Biochemist: What is the target, and where does the binder sit? I have a DUF99 family protein from a Candidatus Bathyarchaeota archaeon and a 74-residue minibinder.

Target: MKTFIKKEVRAIGFDDGVFNSNSKSIVGVIFRGNICFEGLIKFDVKHDLSITEEILKILKASPHFKQLRIIMLSKNVLAGEKVDLQKIYEETKLPIIVVCRRKILKIEEDFFVIKINKRKVYVKAIGLNQALTKEVLKNFSLKKTGFPEPLRVAFLIAKALNTLKRNHEKV

Starting binder: MIEEAYYNKDGLYVALRRKKGKSYYFIFDPVEIDGKEYWQYAFVDDDGDILKSEIIPNMTLEEAKKLAKKYLEK

Modelled complex:
Amino acid sequence: MKTFIKKEVRAIGFDDGVFNSNSKSIVGVIFRGNICFEGLIKFDVKHDLSITEEILKILKASPHFKQLRIIMLSKNVLAGEKVDLQKIYEETKLPIIVVCRRKILKIEEDFFVIKINKRKVYVKAIGLNQALTKEVLKNFSLKKTGFPEPLRVAFLIAKALNTLKRNHEKV
Amino acid sequence: MIEEAYYNKDGLYVALRRKKGKSYYFIFDPVEIDGKEYWQYAFVDDDGDILKSEIIPNMTLEEAKKLAKKYLEK
Repeated sequence: MKTFIKKEVRAIGFDDGVFNSNSKSIVGVIFRGNICFEGLIKFDVKHDLSITEEILKILKASPHFKQLRIIMLSKNVLAGEKVDLQKIYEETKLPIIVVCRRKILKIEEDFFVIKINKRKVYVKAIGLNQALTKEVLKNFSLKKTGFPEPLRVAFLIAKALNTLKRNHEKV
Repeated sequence: MIEEAYYNKDGLYVALRRKKGKSYYFIFDPVEIDGKEYWQYAFVDDDGDILKSEIIPNMTLEEAKKLAKKYLEK
């Protein structure tokens, strides 16, 4: 379990850019630690597509997949669909970590609390123990933001893309 | 320092400047309107809000990269 201590490990963070279920695009952002923005992926939300299956499809098709070591999500529900974390772990063999700023009240989710630079986050991890998960999340976070950069940047891009799509739909 | 990434050559391009925990973004993405493909850009602030955007029918990726530098280096 010591392979995750390196600062230059690559991770992808997924976000849907909303605080509700009305996302139109989901964005994955690839960072090497908190240092380099190295890649991105995107898919559109469609009413007949599984978000879990689309994440698996786009990950496996990405030229970055072989170098990824960690998958992060900003929440366990994306675009109104609960993501099957166990399935993603089983099919990718990569640790998957959910990192939320909001308190998670459902007992079934096995969330634990950590602080990243004095900011509280709620975390669930599959394929990684709690101590290593904390170390990984600190490695991907900037001191000032207290949140993993892949997830922070994914939210901002996805939010903008959702806004642009809504503007086109007004025509 | 401007960082950049794209999904593919005919898809989403993003340029990012991070400074003191704040981020500004330039996004260049295809859009389809009435069956015809166009390109659009957006300059985006640290809250994910669009500061400026424009649909441009014939912009190339190289032109988008130059425009991104103009917006992000201010």

Structural biologist: The binder lays its sheet across target strands and helices, a largely hydrophobic site with charged edges. Every structure and outcome here is computed rather than measured.

Biochemist: What comes of changing binder isoleucine 27 to threonine and alanine 42 to arginine?

Structural biologist: From neighboring strands, they touch target Ile157 and Leu164, respectively. The pair ranks far lower. Thr27 only grazes target Ala160, while Arg42 rests against that alanine and hydrogen-bonds to its backbone. Polar groups probably suit this hydrophobic patch poorly, though either replacement could be responsible.

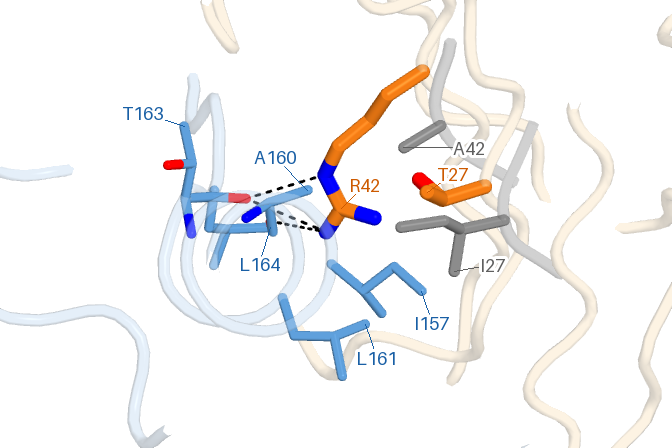
Isoleucine 27 to threonine and alanine 42 to arginine, old side chains gray and new orange, with target Ile157, Ala160, Leu161, Thr163 and Leu164 in blue. In every panel, a dashed line is a polar contact in that particular model; the text counts only contacts that most of the models share.

Biochemist: And binder asparagine 8 to serine?

Structural biologist: This loop residue has no stable target contact. The replacement is computed to be favorable and becomes the baseline. Ser8 makes no lasting contact either, but binder Asp10 gains a salt bridge to target Lys42, while some hydrophobic contacts elsewhere disappear. The benefit may be indirect, through loop shape.

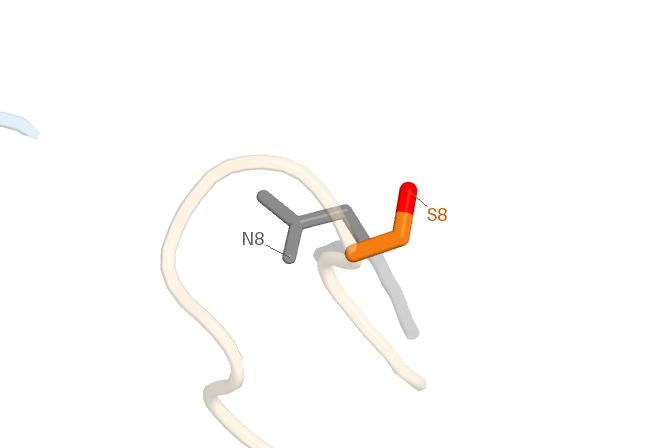
Asparagine 8 to serine, with no target residue close enough to draw.

Biochemist: What about binder isoleucine 27 to serine?

Structural biologist: Ile27, on the third strand, still lies against target Ile157. Serine is predicted to be severely damaging. No reliable bound arrangement emerges, perhaps because a small hydroxyl side chain cannot cover that hydrophobic surface.

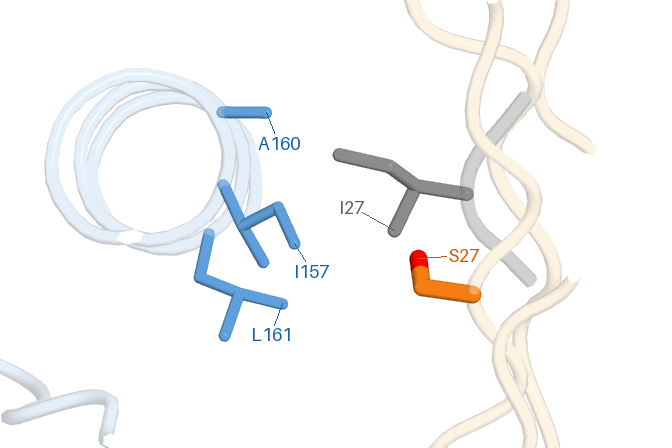
Isoleucine 27 to serine, with target Ile157, Ala160 and Leu161.

Biochemist: How does binder glutamine 40 to serine fare?

Structural biologist: From the fourth strand, Gln40 contacts target Leu164 and His168, hydrogen-bonding to the histidine. The variant is far inferior by the score. Serine keeps only the leucine contact, and binder Val44 and Ile50 lose their packing. It seems too short to reach the histidine.

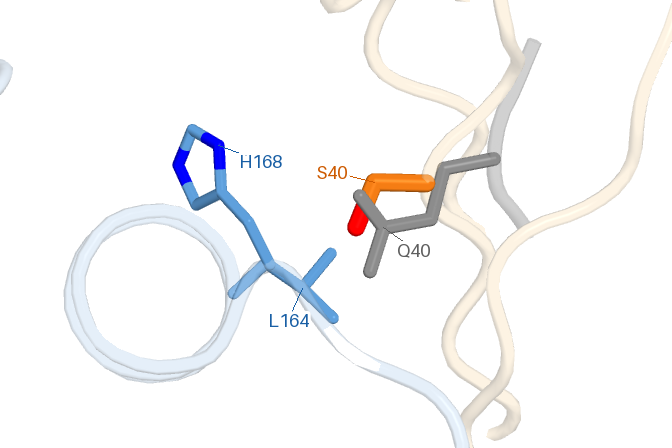
Glutamine 40 to serine, with target Leu164 and His168.

Biochemist: Suppose we change binder glutamate 3 to aspartate and tyrosine 7 to glutamate?

Structural biologist: Both are on the first strand. Glu3 rests on target Phe37 and hydrogen-bonds to its backbone; Tyr7 covers target Leu40, Ile41 and Lys42. This round ranks far below the baseline. Both new residues disengage, and binder Glu4 and Tyr6 make contact instead. The strand appears to rearrange, with neither replacement singled out.

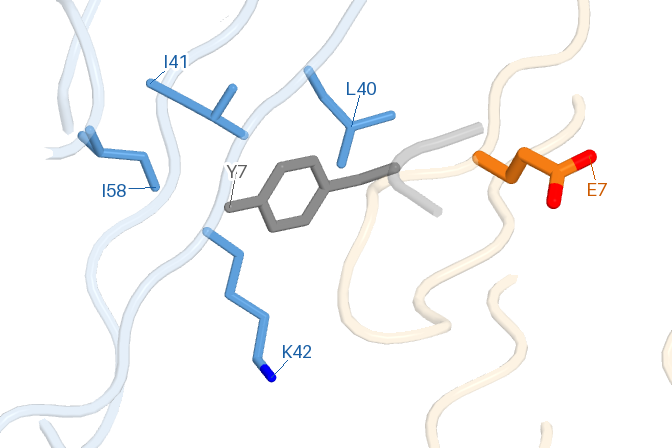
Tyrosine 7 to glutamate, with target Leu40, Ile41, Lys42 and Ile58.

Biochemist: And binder isoleucine 27 to glutamate?

Structural biologist: That again replaces the partner of target Ile157, and it is expected to hurt greatly. The binder cannot be placed with confidence. Burying a charge is probably costly, and every polar replacement tried here points toward a need for hydrophobicity.

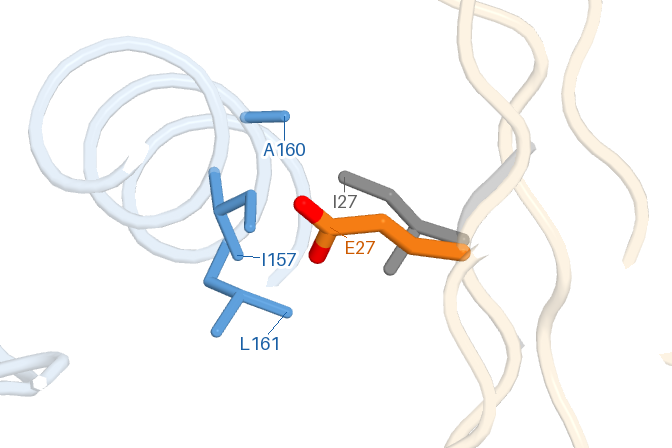
Isoleucine 27 to glutamate, laid onto the earlier design's pose, with target Ile157, Ala160 and Leu161.

Biochemist: What of binder aspartate 29 to glutamine with glutamine 40 to tyrosine?

Structural biologist: Asp29, on the third strand, touches target Leu161, and Gln40 engages target Leu164 and His168. The combination is computed to be unfavorable. Both new residues keep their leucine contacts, but Tyr40 loses the histidine. Serine loses it too, so that is a plausible cause, although Gln29 may contribute.

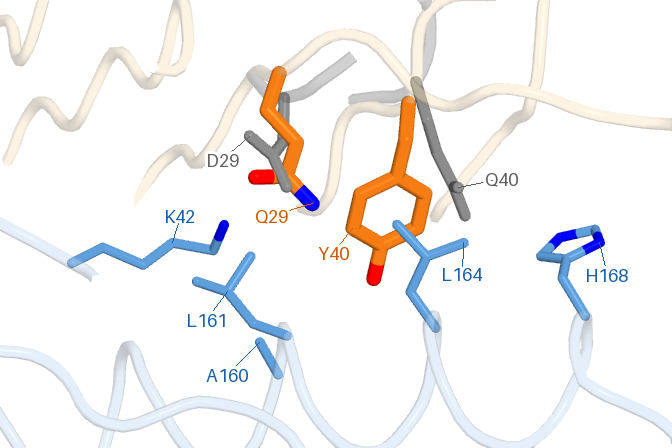
Aspartate 29 to glutamine and glutamine 40 to tyrosine, with target Lys42, Ala160, Leu161, Leu164 and His168.

Biochemist: How about binder alanine 5 to leucine?

Structural biologist: This first-strand methyl group nestles against target Phe37 and Gly39. Leucine ranks lower. It finds no stable contact, and binder Glu3 loses its hydrogen bond and Asp10 its salt bridge. The larger side chain probably cannot fit where the chains approach so closely.

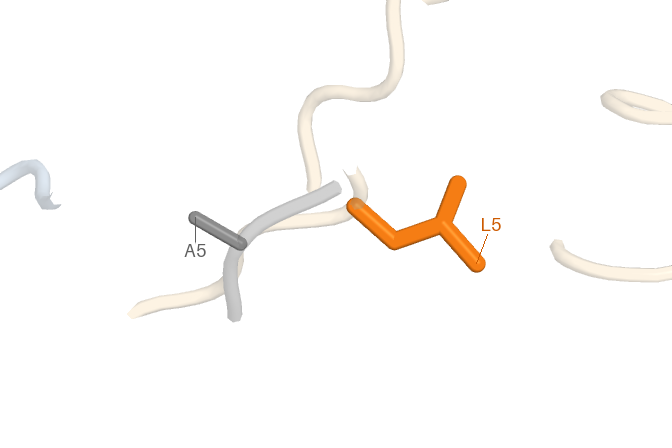
Alanine 5 to leucine, with the old binder laid onto the new pose and no target residue close enough to draw.

Biochemist: What happens with binder aspartate 29 to phenylalanine and glycine 48 to isoleucine?

Structural biologist: Asp29 touches target Leu161, while Gly48, in a loop, only brushes target Leu156, Lys159 and Ala160. The pair is predicted to be advantageous and joins Ser8 in the baseline. Phe29 spans target Leu161, Leu164 and Lys165; Ile48 settles against target Phe155, Leu156, Lys159 and Ala160. Added hydrophobic coverage of this helix probably outweighs the packing lost by binder Ile27, Ala42 and Val44, but the credit cannot be divided.

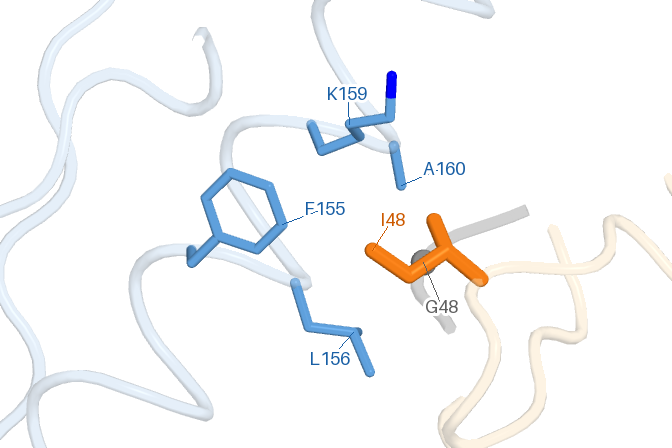
Glycine 48 to isoleucine, with target Phe155, Leu156, Lys159 and Ala160.

Biochemist: And binder leucine 16 to isoleucine with isoleucine 55 to threonine?

Structural biologist: Leu16, on the second strand, meets target Phe37; Ile55, on the fifth, meets target His168. This round is inferior to the new baseline by the score. Both partners are retained, so the contacts do not explain it.

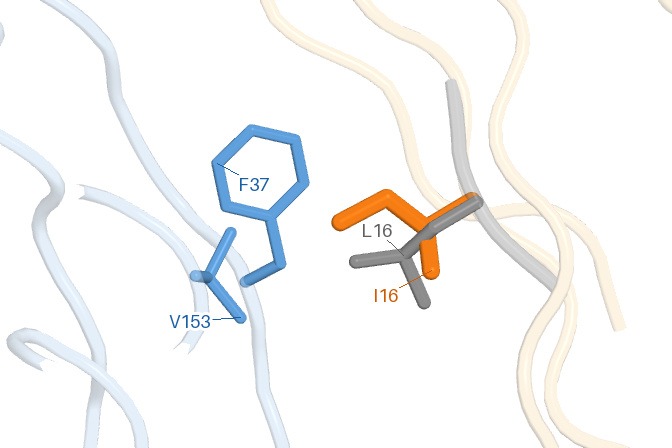
Leucine 16 to isoleucine, with target Phe37 and Val153.

Biochemist: What does binder arginine 18 to leucine do?

Structural biologist: Arg18, on the second strand, forms a salt bridge with target Glu149, despite the positive target Arg152 nearby. The replacement is computed to be strongly unfavorable. The prediction yields no dependable complex, suggesting that the charge pair helps position the binder.

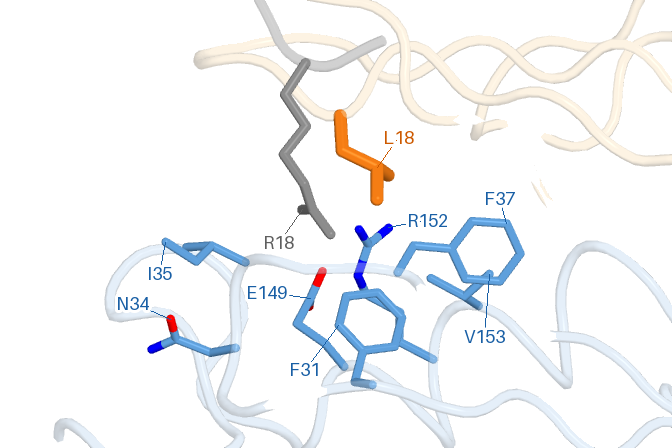
Arginine 18 to leucine, with target Phe31, Asn34, Ile35, Phe37, Glu149, Arg152 and Val153.

Biochemist: What about binder tyrosine 7 to phenylalanine and valine 44 to threonine?

Structural biologist: Tyr7 lies across target Leu40, Ile41 and Lys42, and Val44, on the fourth strand, skims target Leu156. Together the replacements are expected to hurt badly. Phe7 keeps those partners and adds target Ile58, while Thr44 has no persistent contact. That hardly explains so large a drop; removing one hydroxyl or introducing the other might matter.

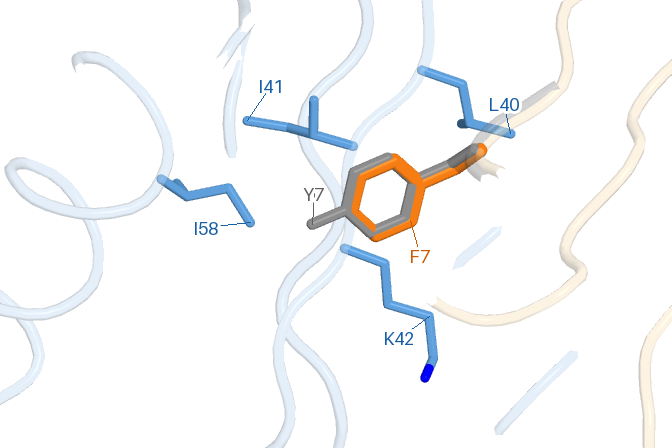
Tyrosine 7 to phenylalanine, with target Leu40, Ile41, Lys42 and Ile58.

Biochemist: And binder phenylalanine 29 to tyrosine?

Structural biologist: Phe29 sits against target Leu161, Leu164 and Lys165. Tyrosine ranks lower. It retains the leucines but loses the lysine, possibly because accommodating the hydroxyl shifts the ring.

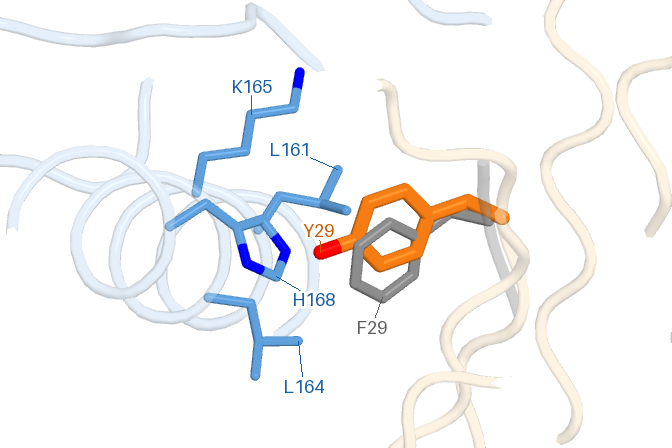
Phenylalanine 29 to tyrosine, with target Leu161, Leu164, Lys165 and His168.

Biochemist: How does binder leucine 16 to phenylalanine compare?

Structural biologist: Leu16 leans on target Phe37. The replacement is predicted to be damaging. That contact survives, but binder Tyr25 loses target Val153, and binder Asp10 and Phe29 also lose some packing. The bulkier ring may nudge the sheet away.

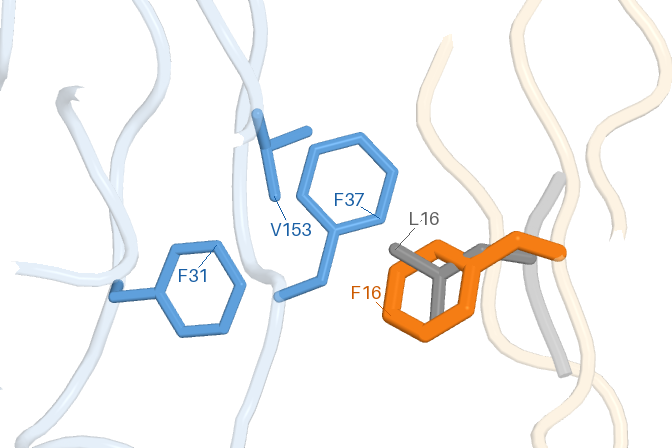
Leucine 16 to phenylalanine, with target Phe31, Phe37 and Val153.

Biochemist: What about binder aspartate 45 to glutamine?

Structural biologist: Asp45, on the fourth strand, has only glancing contact with target Leu156. Glutamine is inferior by the score. It does not engage the target, and the hydrogen bonds from binder Gly21 to target Lys144 and from binder Tyr25 to target Arg152 give way to others. These mixed changes leave the cause unclear.

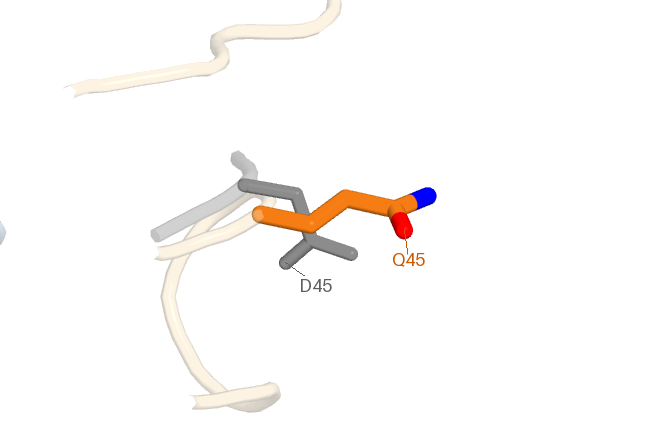
Aspartate 45 to glutamine, with no target residue close enough to draw.

Biochemist: Which design is best overall?

Structural biologist: The binder carrying asparagine 8 to serine, aspartate 29 to phenylalanine and glycine 48 to isoleucine. It ranks far higher than the start, and its interface is predicted with confidence.

Final binder: MIEEAYYSKDGLYVALRRKKGKSYYFIFFPVEIDGKEYWQYAFVDDDIDILKSEIIPNMTLEEAKKLAKKYLEK

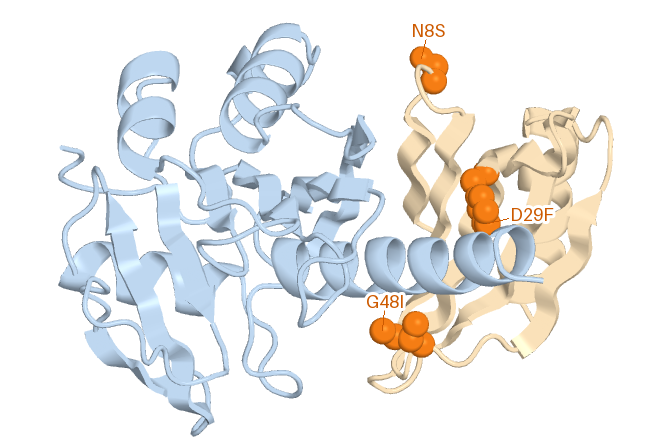
The final complex, target pale blue and binder pale orange, with side chains that differ from the start as orange spheres.

Biochemist: So what does this target want from a binder?

Structural biologist: The predictions favor hydrophobic coverage of the target helix from Phe155 to Lys165, supplied by binder Phe29 and Ile48, with phenylalanine preferred over tyrosine at 29. Against the target strand around Phe37 and Leu40, they favor a close fit: small Ala5 and medium-sized Leu16 on the binder, alongside its Glu3, Tyr7 and the untested Leu12 and Val14. At the edges, they favor long polar side chains, with binder Arg18 pairing with target Glu149 and binder Gln40 hydrogen-bonding to target His168. Serine is preferred at binder position 8, apparently indirectly.

They disfavor polar residues at binder position 27, at least before Phe29 and Ile48 are present, extra bulk at 5 or 16, and replacements that sacrifice the charge at 18 or the hydrogen bond at 40.